# Reading a binder interface: variants against a bacterial polyisoprenoid-binding protein

The target is a polyisoprenoid-binding protein from bacteria, and the binder is a 65-residue minibinder. Every structure and ranking here comes from computation, with binding predicted by a model and never tested in an assay.

Target sequence: MVNTLEQTKTGALTTWAIDPAHTVVEFQAKHMMISTVKGRFPEVDGAIKADLDNIENSSAEITIKAATIDSRNEQRDTHLRSGDFLDVENFPTVTFRTKSIEKIDDTHLKVRGDLTVRGTTRDVSLDTEVNGFAKSPWGQEVVALTATTEINRKDFGLTWNVALEAGGVLVSDKVKFAIELEAVKQA

Starting design of the binder: MEKLDLTVKEKEELLIAVVGVLEKFDIIDVNSIEDEKERAYAKKLQAKHWILMVQLVYELNEGRQ

Predicted structure:
Amino acid sequence: MVNTLEQTKTGALTTWAIDPAHTVVEFQAKHMMISTVKGRFPEVDGAIKADLDNIENSSAEITIKAATIDSRNEQRDTHLRSGDFLDVENFPTVTFRTKSIEKIDDTHLKVRGDLTVRGTTRDVSLDTEVNGFAKSPWGQEVVALTATTEINRKDFGLTWNVALEAGGVLVSDKVKFAIELEAVKQA
Amino acid sequence: MEKLDLTVKEKEELLIAVVGVLEKFDIIDVNSIEDEKERAYAKKLQAKHWILMVQLVYELNEGRQ
């Protein structure tokens, strides 16, 4: 007869809450092959579960309120929220969930996960840099990260465009993302 | 919105011109204009050009059927 109590884990995972005041997702797309349209999502929530001894066991969940999109043009933002683009009335969030992490070197990770935009989920790869760890003046432990990726917006059903008889299209399909993230260790 | 009485070629030429204006508004960053009246006027022009751009895209796509 064997009943063994399961050992309490030693606490290899620590939880870090994303700090929305110091976290932003920026995006850019080319317009008519020449100029770049830039914008951001300023309200980012979520958490990182970090195994600091084996970073590849870590994970993250990120949630963005799609309606917060800000390209510094009110009419463009209204259009981006509409059914032609993000359709925020029906799809209020953009989400990312980690599937795997590959350590490239002491500061660089390749993070793969499921990105959901406009209700469609696709596998994406984030080129991630761990910028460092610090303590705030109030004793909070903080981690800073940056990440970049590139998506094809058609993969998420964002197809608003027009083809020109002279050639080309109004908006490129590629969208580049740059994430600047800070997270605070939880008790 | 009333349909524009223009050929497909004319609509494309107008679209290119309207996009050029919108790109200049992005470069200037109308939100950073210090004078309140000038900022409001620039935002109004930006909005009108955006609306026209969307209408042109719609009409060009409709014409391609």
């Amino acid at each position: 007869m064997v009943n063994t109590l399961e050992q309490t884990k030693t606490g290899a995972l620590t939880t870090w809450a994303i700090d929305p005041a110091h976290t932003v997702v920026e995006f850019q797309a080319k317009h008519m092959m020449i100029s770049t349209v830039k914008g951001r999502f300023p309200e980012v929530d979520g958490a990182i579960k970090a195994d600091l001894d084996n970073i590849e066991n870590s994970s993250a969940e990120i949630t963005i309120k799609a309606a917060t999109i800000d390209s510094r043009n009110e009419q463009r933002d209204t259009h981006l929220r509409s059914g032609d683009f993000l359709d925020v009335e029906n799809f209020p969030t953009v989400t990312f969930r980690t599937k795997s992490i590959e350590k490239i070197d002491d500061t660089h990770l390749k993070v793969r996960g499921d990105l959901t935009v406009r209700g469609t989920t696709r596998d994406v790869s984030l080129d991630t840099e761990v910028n460092g760890f610090a303590k705030s003046p109030w004793g909070q432990e903080v981690v800073a990260l940056t990440a970049t990726t590139e998506i094809n917006r058609k993969d998420f059903g964002l197809t608003w465009n027009v083809a020109l008889e002279a050639g080309g299209v109004l908006v490129s399909d590629k969208v580049k993302f740059a994430i600047e993230l800070e997270a605070v260790k939880q008790a | 919105m009333e349909k524009l009485d223009l050929t497909v070629k004319e609509k494309e030429e107008l679209l290119i011109a309207v996009v050029g204006v919108l790109e200049k508004f992005d470069i200037i960053d109308v939100n950073s204009i210090e004078d309140e009246k000038e900022r409001a006027y620039a935002k109004k022009l930006q909005a009108k050009h955006w609306i026209l751009m969307v209408q042109l895209v719609y009409e060009l796509n409709e014409g391609r059927q």

Two binder helices, joined by a loop, sit on the target. On helix 1, E12 contacts L164 and E165 of the target, and its side chain hydrogen-bonds to the backbone of E165, although the two acids also place like charges close together. I16 and V19 lie against M32, with V19 also reaching H31 and L170. Further along, E23 hydrogen-bonds to S35 and D26 forms a salt bridge with R76. In the loop, D29 pairs with R72, and N31 hydrogen-bonds to that residue's backbone.

On helix 2, Q46 meets N73, A47 meets Q75, and W50 covers Q75, R76 and H79. V57 and L60 rest on V162, with V57 also touching W160. N61 and R64 hydrogen-bond to the backbone of N161 and A163.

Each variant below is built on the current lead, the best-ranked design so far, and replaces it only by ranking higher.

## 1. I51L

I51 is on binder helix 2, next to W50, and has no steady contact with the target. What happens when it becomes leucine, a side chain of the same size and character?

The edit is predicted to be neutral, so the starting design remains the current lead. L51 makes only slight contact with Q75. Swapping one nonpolar side chain for a similar one at the edge of the interface probably changes too little to matter.

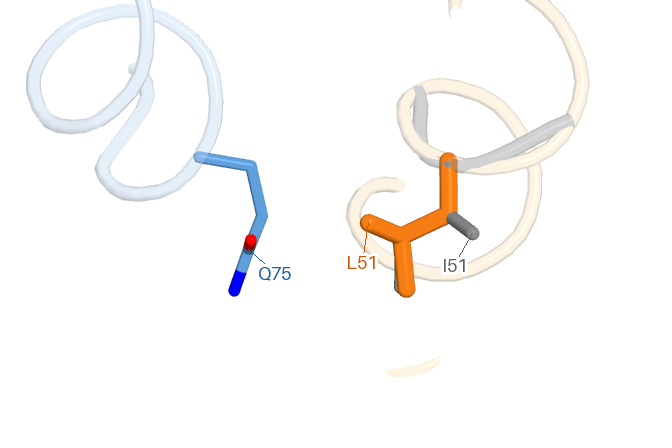
Close-up of I51L, with the old side chain in gray, the new one in orange and target residue Q75 in blue. Throughout, dashed lines are the polar contacts of just the one model drawn; only those that persist from model to model count as bonds in the text.

## 2. V57S

V57, on helix 2, touches W160 and V162 of the target. How does a small polar serine fare in its place?

The calculation disfavors it, and the current lead stays. The model doesn't place S57 reliably, so its contacts can't be read. A likely reason is that serine offers less nonpolar surface to W160 and V162 than valine does.

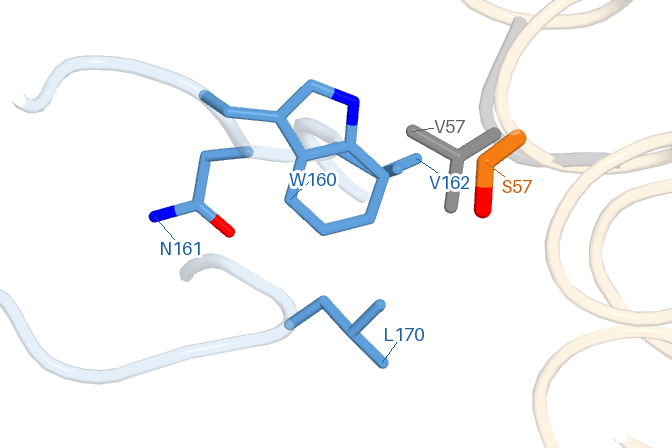
Close-up of V57S, with target residues W160, N161, V162 and L170.

## 3. S32N

S32 sits in the binder's loop, beside N31, and has no steady target contact. Does asparagine, larger and still polar, change anything?

This variant ranks higher and becomes the current lead, so S32N is carried forward. N32 now hydrogen-bonds to R72, and neighboring N31 rests against the same residue. The longer polar side chain probably helps by reaching an arginine that serine leaves alone.

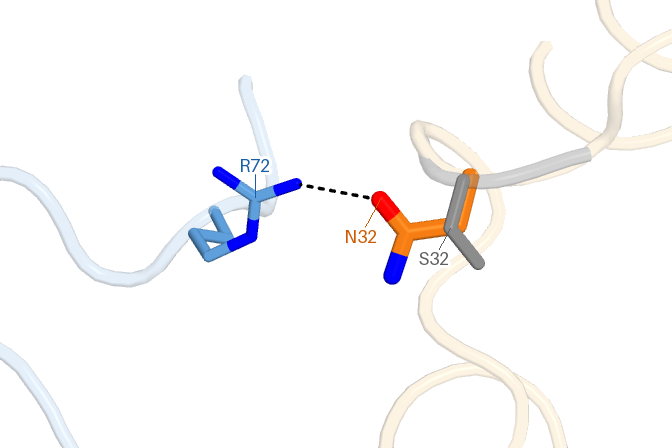
Close-up of S32N, with target residue R72.

## 4. V19T

In the current lead, V19 on helix 1 lies against M32. Threonine has a similar size but carries a hydroxyl group. Is that a meaningful difference here?

Predicted binding is about unchanged, and the lead stands. T19 contacts H31 instead of M32, while M53 on helix 2 picks up W160. The new contacts may simply make up for the lost one.

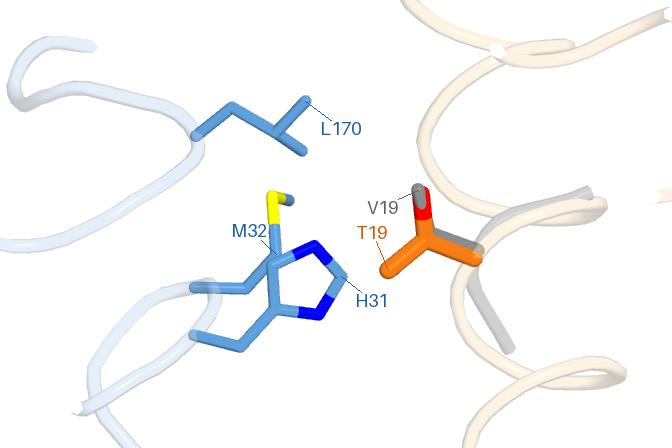
Close-up of V19T, with target residues H31, M32 and L170.

## 5. V8P

V8, on helix 1, grazes E165 of the target. What does proline do there?

By the calculation, the edit is neutral, and V8P is not adopted. P8 has no steady target contact. E12 gains a side-chain hydrogen bond to the backbone of A166 and is no longer listed as crowding the like charge of E165. These shifts look favorable, yet the ranking doesn't move, and the contacts don't say why.

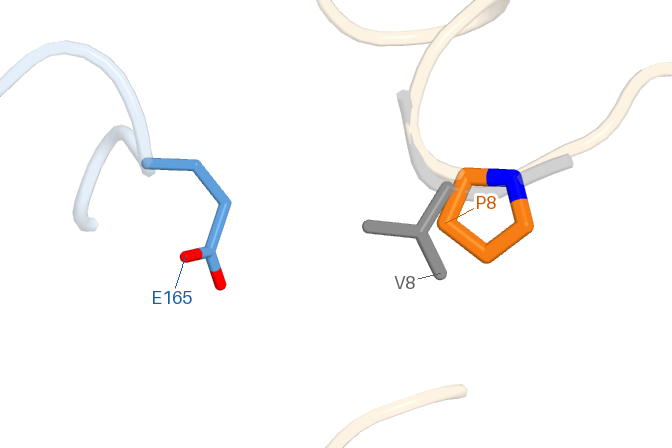
Close-up of V8P, with target residue E165.

## 6. E12R, V19L and R64E

Three edits arrive together. E12 contacts L164 and E165 and hydrogen-bonds to the backbone of E165, with like charges nearby. V19 lies against M32, and R64, on helix 2, lightly touches V162 and A163. Does reversing the charge at both 12 and 64, with a larger nonpolar residue at 19, help?

The variant is predicted to weaken binding, and the current lead is kept. R12 makes only marginal contact with A163 and E165, E64 has no steady contact, and L19 holds M32 and adds L170. The losses at 12 and 64 may outweigh the gain at 19, but the three effects can't be separated.

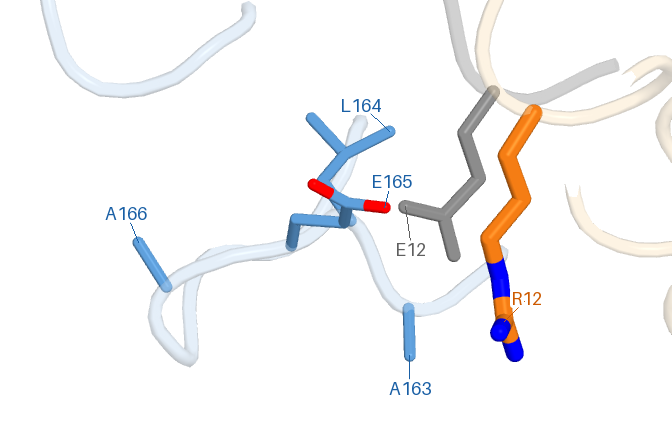
Close-up of E12R, with target residues A163, L164, E165 and A166.

## 7. V19M

Position 19 returns alone, with V19 against M32 as before. Would methionine, longer and flexible, use the surface better?

It ranks about level with the current lead, which stays in place. M19 contacts H31 and L170, L15 also reaches L170, and M53 touches W160. Contact with M32 is gone from position 19, so the surface here probably accepts several nonpolar arrangements equally well.

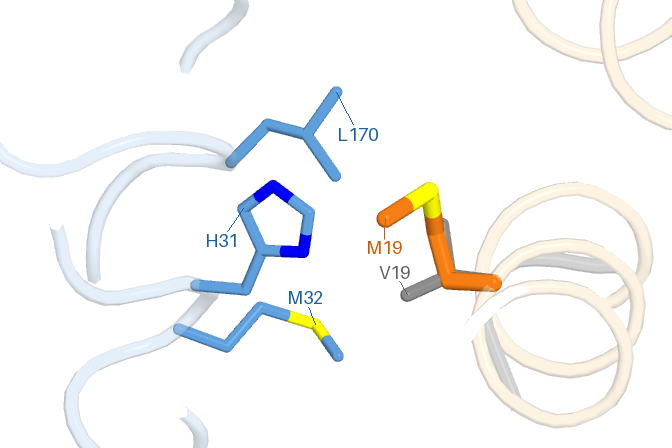
Close-up of V19M, with target residues H31, M32 and L170.

## 8. V8P, E23Q and W50Y

V8P comes back with two companions. V8 grazes E165; E23, on helix 1, contacts H31 and S35 and hydrogen-bonds to both; W50, on helix 2, covers Q75, R76 and H79. What is the result of proline, neutral glutamine and tyrosine together?

This variant ranks far higher. It becomes the current lead, and all three edits join S32N. Y50 keeps all three of tryptophan's contacts and adds a hydrogen bond to H79, which its hydroxyl group makes possible. Q23 keeps only S35, P8 touches nothing steadily, and E12 again gains the backbone of A166. Since V8P alone was neutral on the same lead, the gain probably depends on E23Q, W50Y or the combination, but no variant divides it further.

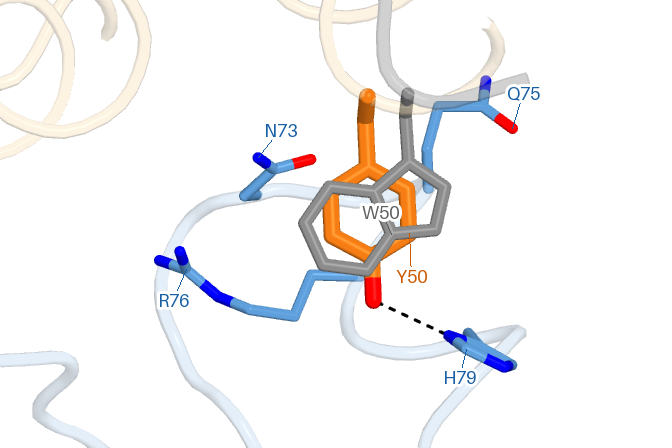
Close-up of W50Y, with target residues N73, Q75, R76 and H79.

## 9. V19M, V57Y and N61Y

V19 lies against M32, V57 against W160 and V162, and N61, on helix 2, touches V162 while hydrogen-bonding to the backbone of N161. Can methionine and two tyrosines do more?

The ranking falls far below the current lead, which is retained. Y57 keeps its contacts and adds N161, but Y61 has none that is steady. M19 barely meets M32, I16 loses that residue, and E12 loses its bond to A166. V19M was neutral alone on the earlier lead, so suspicion falls on the tyrosines or the combination; loss of the N61 hydrogen bond is one plausible cause.

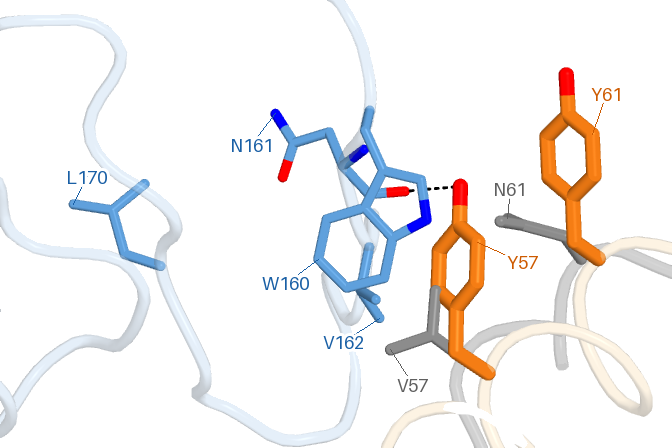
Close-up of V57Y and N61Y, with target residues W160, N161, V162 and L170.

## 10. L15R, I16F and V19T

L15, I16 and V19, all on helix 1, each contact M32. What if they become arginine, phenylalanine and threonine?

The calculation strongly disfavors this variant, and the lead is unchanged. None of the three new side chains is placed reliably, so there are no contacts to interpret. V19T was neutral alone on the earlier lead, which points toward L15R, I16F or the combination. A charged arginine beside nonpolar M32 is a reasonable suspect.

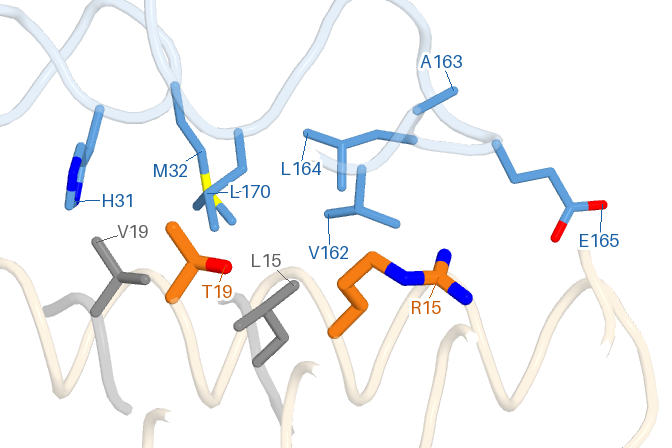
Close-up of L15R and V19T, with the variant laid onto the earlier design's pose and target residues H31, M32, V162, A163, L164, E165 and L170.

## 11. E12M, V19I and Q46F

E12 touches L164 and E165 and hydrogen-bonds to the backbone of E165 and A166, despite the like charge of E165. V19 meets M32, and Q46, on helix 2, meets N73. Is a more nonpolar set of side chains better?

It is predicted to be strongly deleterious, so the current lead holds. M12 still contacts L164 and E165 but can't replace glutamate's hydrogen bonds, which may be part of the cost. I19 adds L170, F46 keeps N73, and Q23 gains a hydrogen bond to S35, while L15 loses M32 and R64 loses A163. The edits' shares remain unknown.

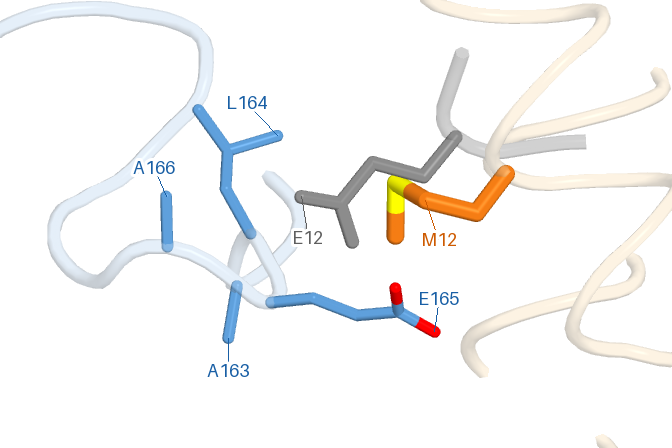
Close-up of E12M, with target residues A163, L164, E165 and A166.

## 12. K9R

K9, on helix 1, has no steady target contact. Does arginine, with the same positive charge, find one?

It doesn't, and the edit ranks as neutral, leaving the lead as it was. Keeping the charge at a position without contacts probably gives the interface little to respond to.

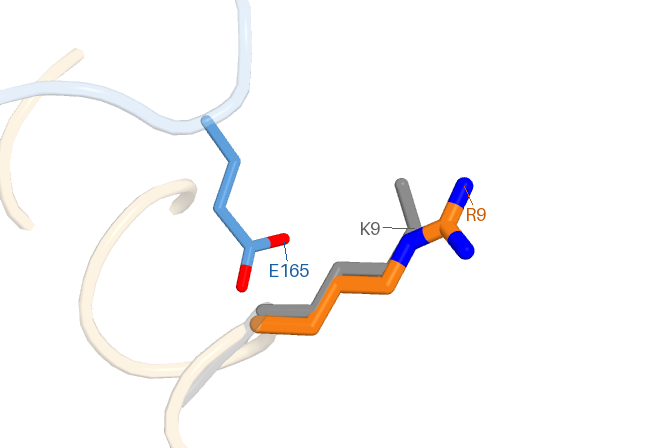
Close-up of K9R, with target residue E165.

## 13. R64L

R64, on helix 2, contacts A163 and hydrogen-bonds to its backbone. Can leucine serve through nonpolar contact alone?

Predicted binding drops sharply, and the current lead remains. L64 has no trustworthy placement, so its contacts are unknown. Leucine's side chain can't form hydrogen bonds, and losing that one is the likely reason.

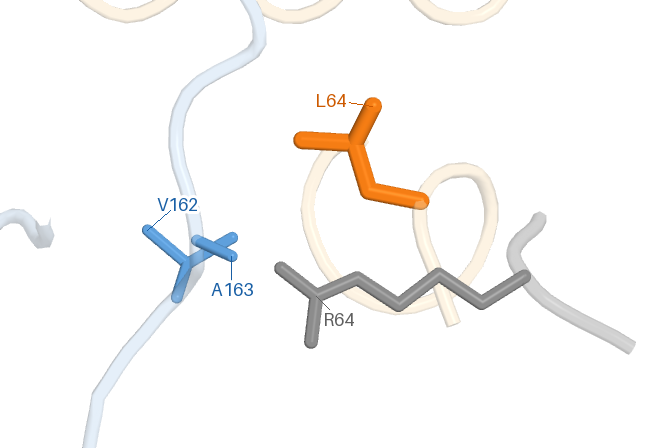
Close-up of R64L, with the variant laid onto the earlier design's pose and target residues V162 and A163.

## 14. I16V

I16, on helix 1, lies against M32. What does trimming it to valine cost?

Nothing noticeable: the variant is predicted to be neutral, and the lead stays. V16 loses steady contact with M32, so that contact is probably not critical by itself, perhaps because L15 and V19 also meet M32 in the lead.

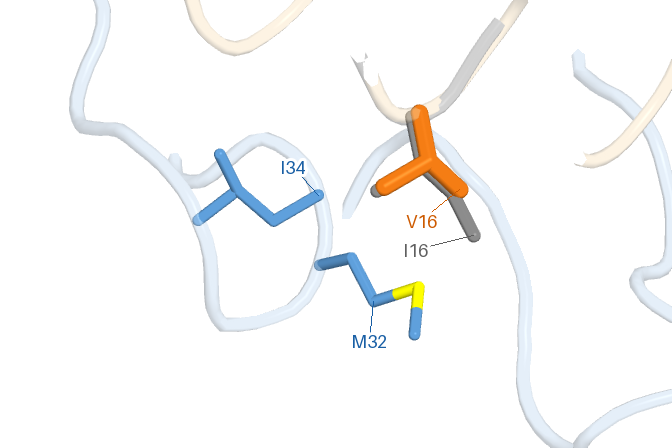
Close-up of I16V, with target residues M32 and I34.

## 15. D29E

D29, in the loop, forms a salt bridge with R72. Glutamate has the same charge on a longer side chain. Is charge enough?

The variant ranks lower, and the current lead is kept. E29 only brushes R72, and N31 loses its hydrogen bond to that residue's backbone. Side-chain length therefore seems to matter here as well as charge.

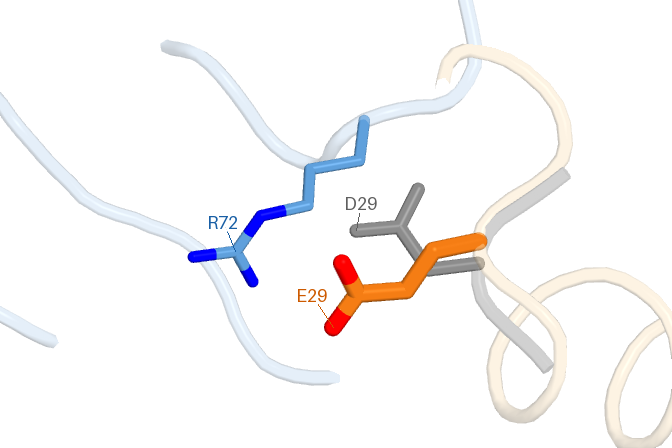
Close-up of D29E, with target residue R72.

## The best design and what this target wants

The overall best design carries V8P, E23Q, S32N and W50Y, and it ranks far above the starting design.

Final design of the binder: MEKLDLTPKEKEELLIAVVGVLQKFDIIDVNNIEDEKERAYAKKLQAKHYILMVQLVYELNEGRQ

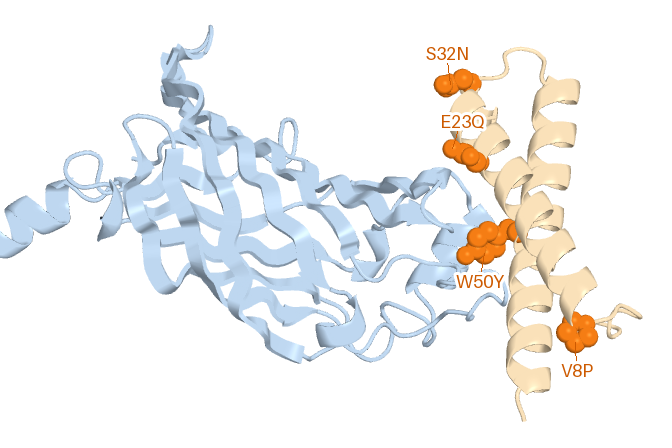
The whole final complex, with the target in pale blue, the binder in pale orange, and the side chains that differ from the start as orange spheres.

Around R72, the predictions favor a short acid at 29 and asparagine at 32, with N31 alongside; lengthening the acid is disfavored. At Q75, R76 and H79, an aromatic residue at 50 fits, and tyrosine may be the better choice, though it was tested only alongside other edits. D26, paired with R76, was never varied.

Near A163, position 64 calls for arginine, as leucine alone is heavily disfavored. Position 57 favors valine over serine against W160 and V162, while N61 is best kept for its hydrogen bond to the backbone of N161, a more tentative lesson because its only replacement came in a group. The same doubt applies to E12: both variants that replaced it ranked lower, but always with other edits.

Around M32, position 19 tolerates valine, threonine or methionine, and 16 accepts isoleucine or valine. Arginine at 15 is best avoided, though that warning also rests on a combined variant. Positions 9 and 51, with little or no target contact, offer little leverage in the conservative swaps tried.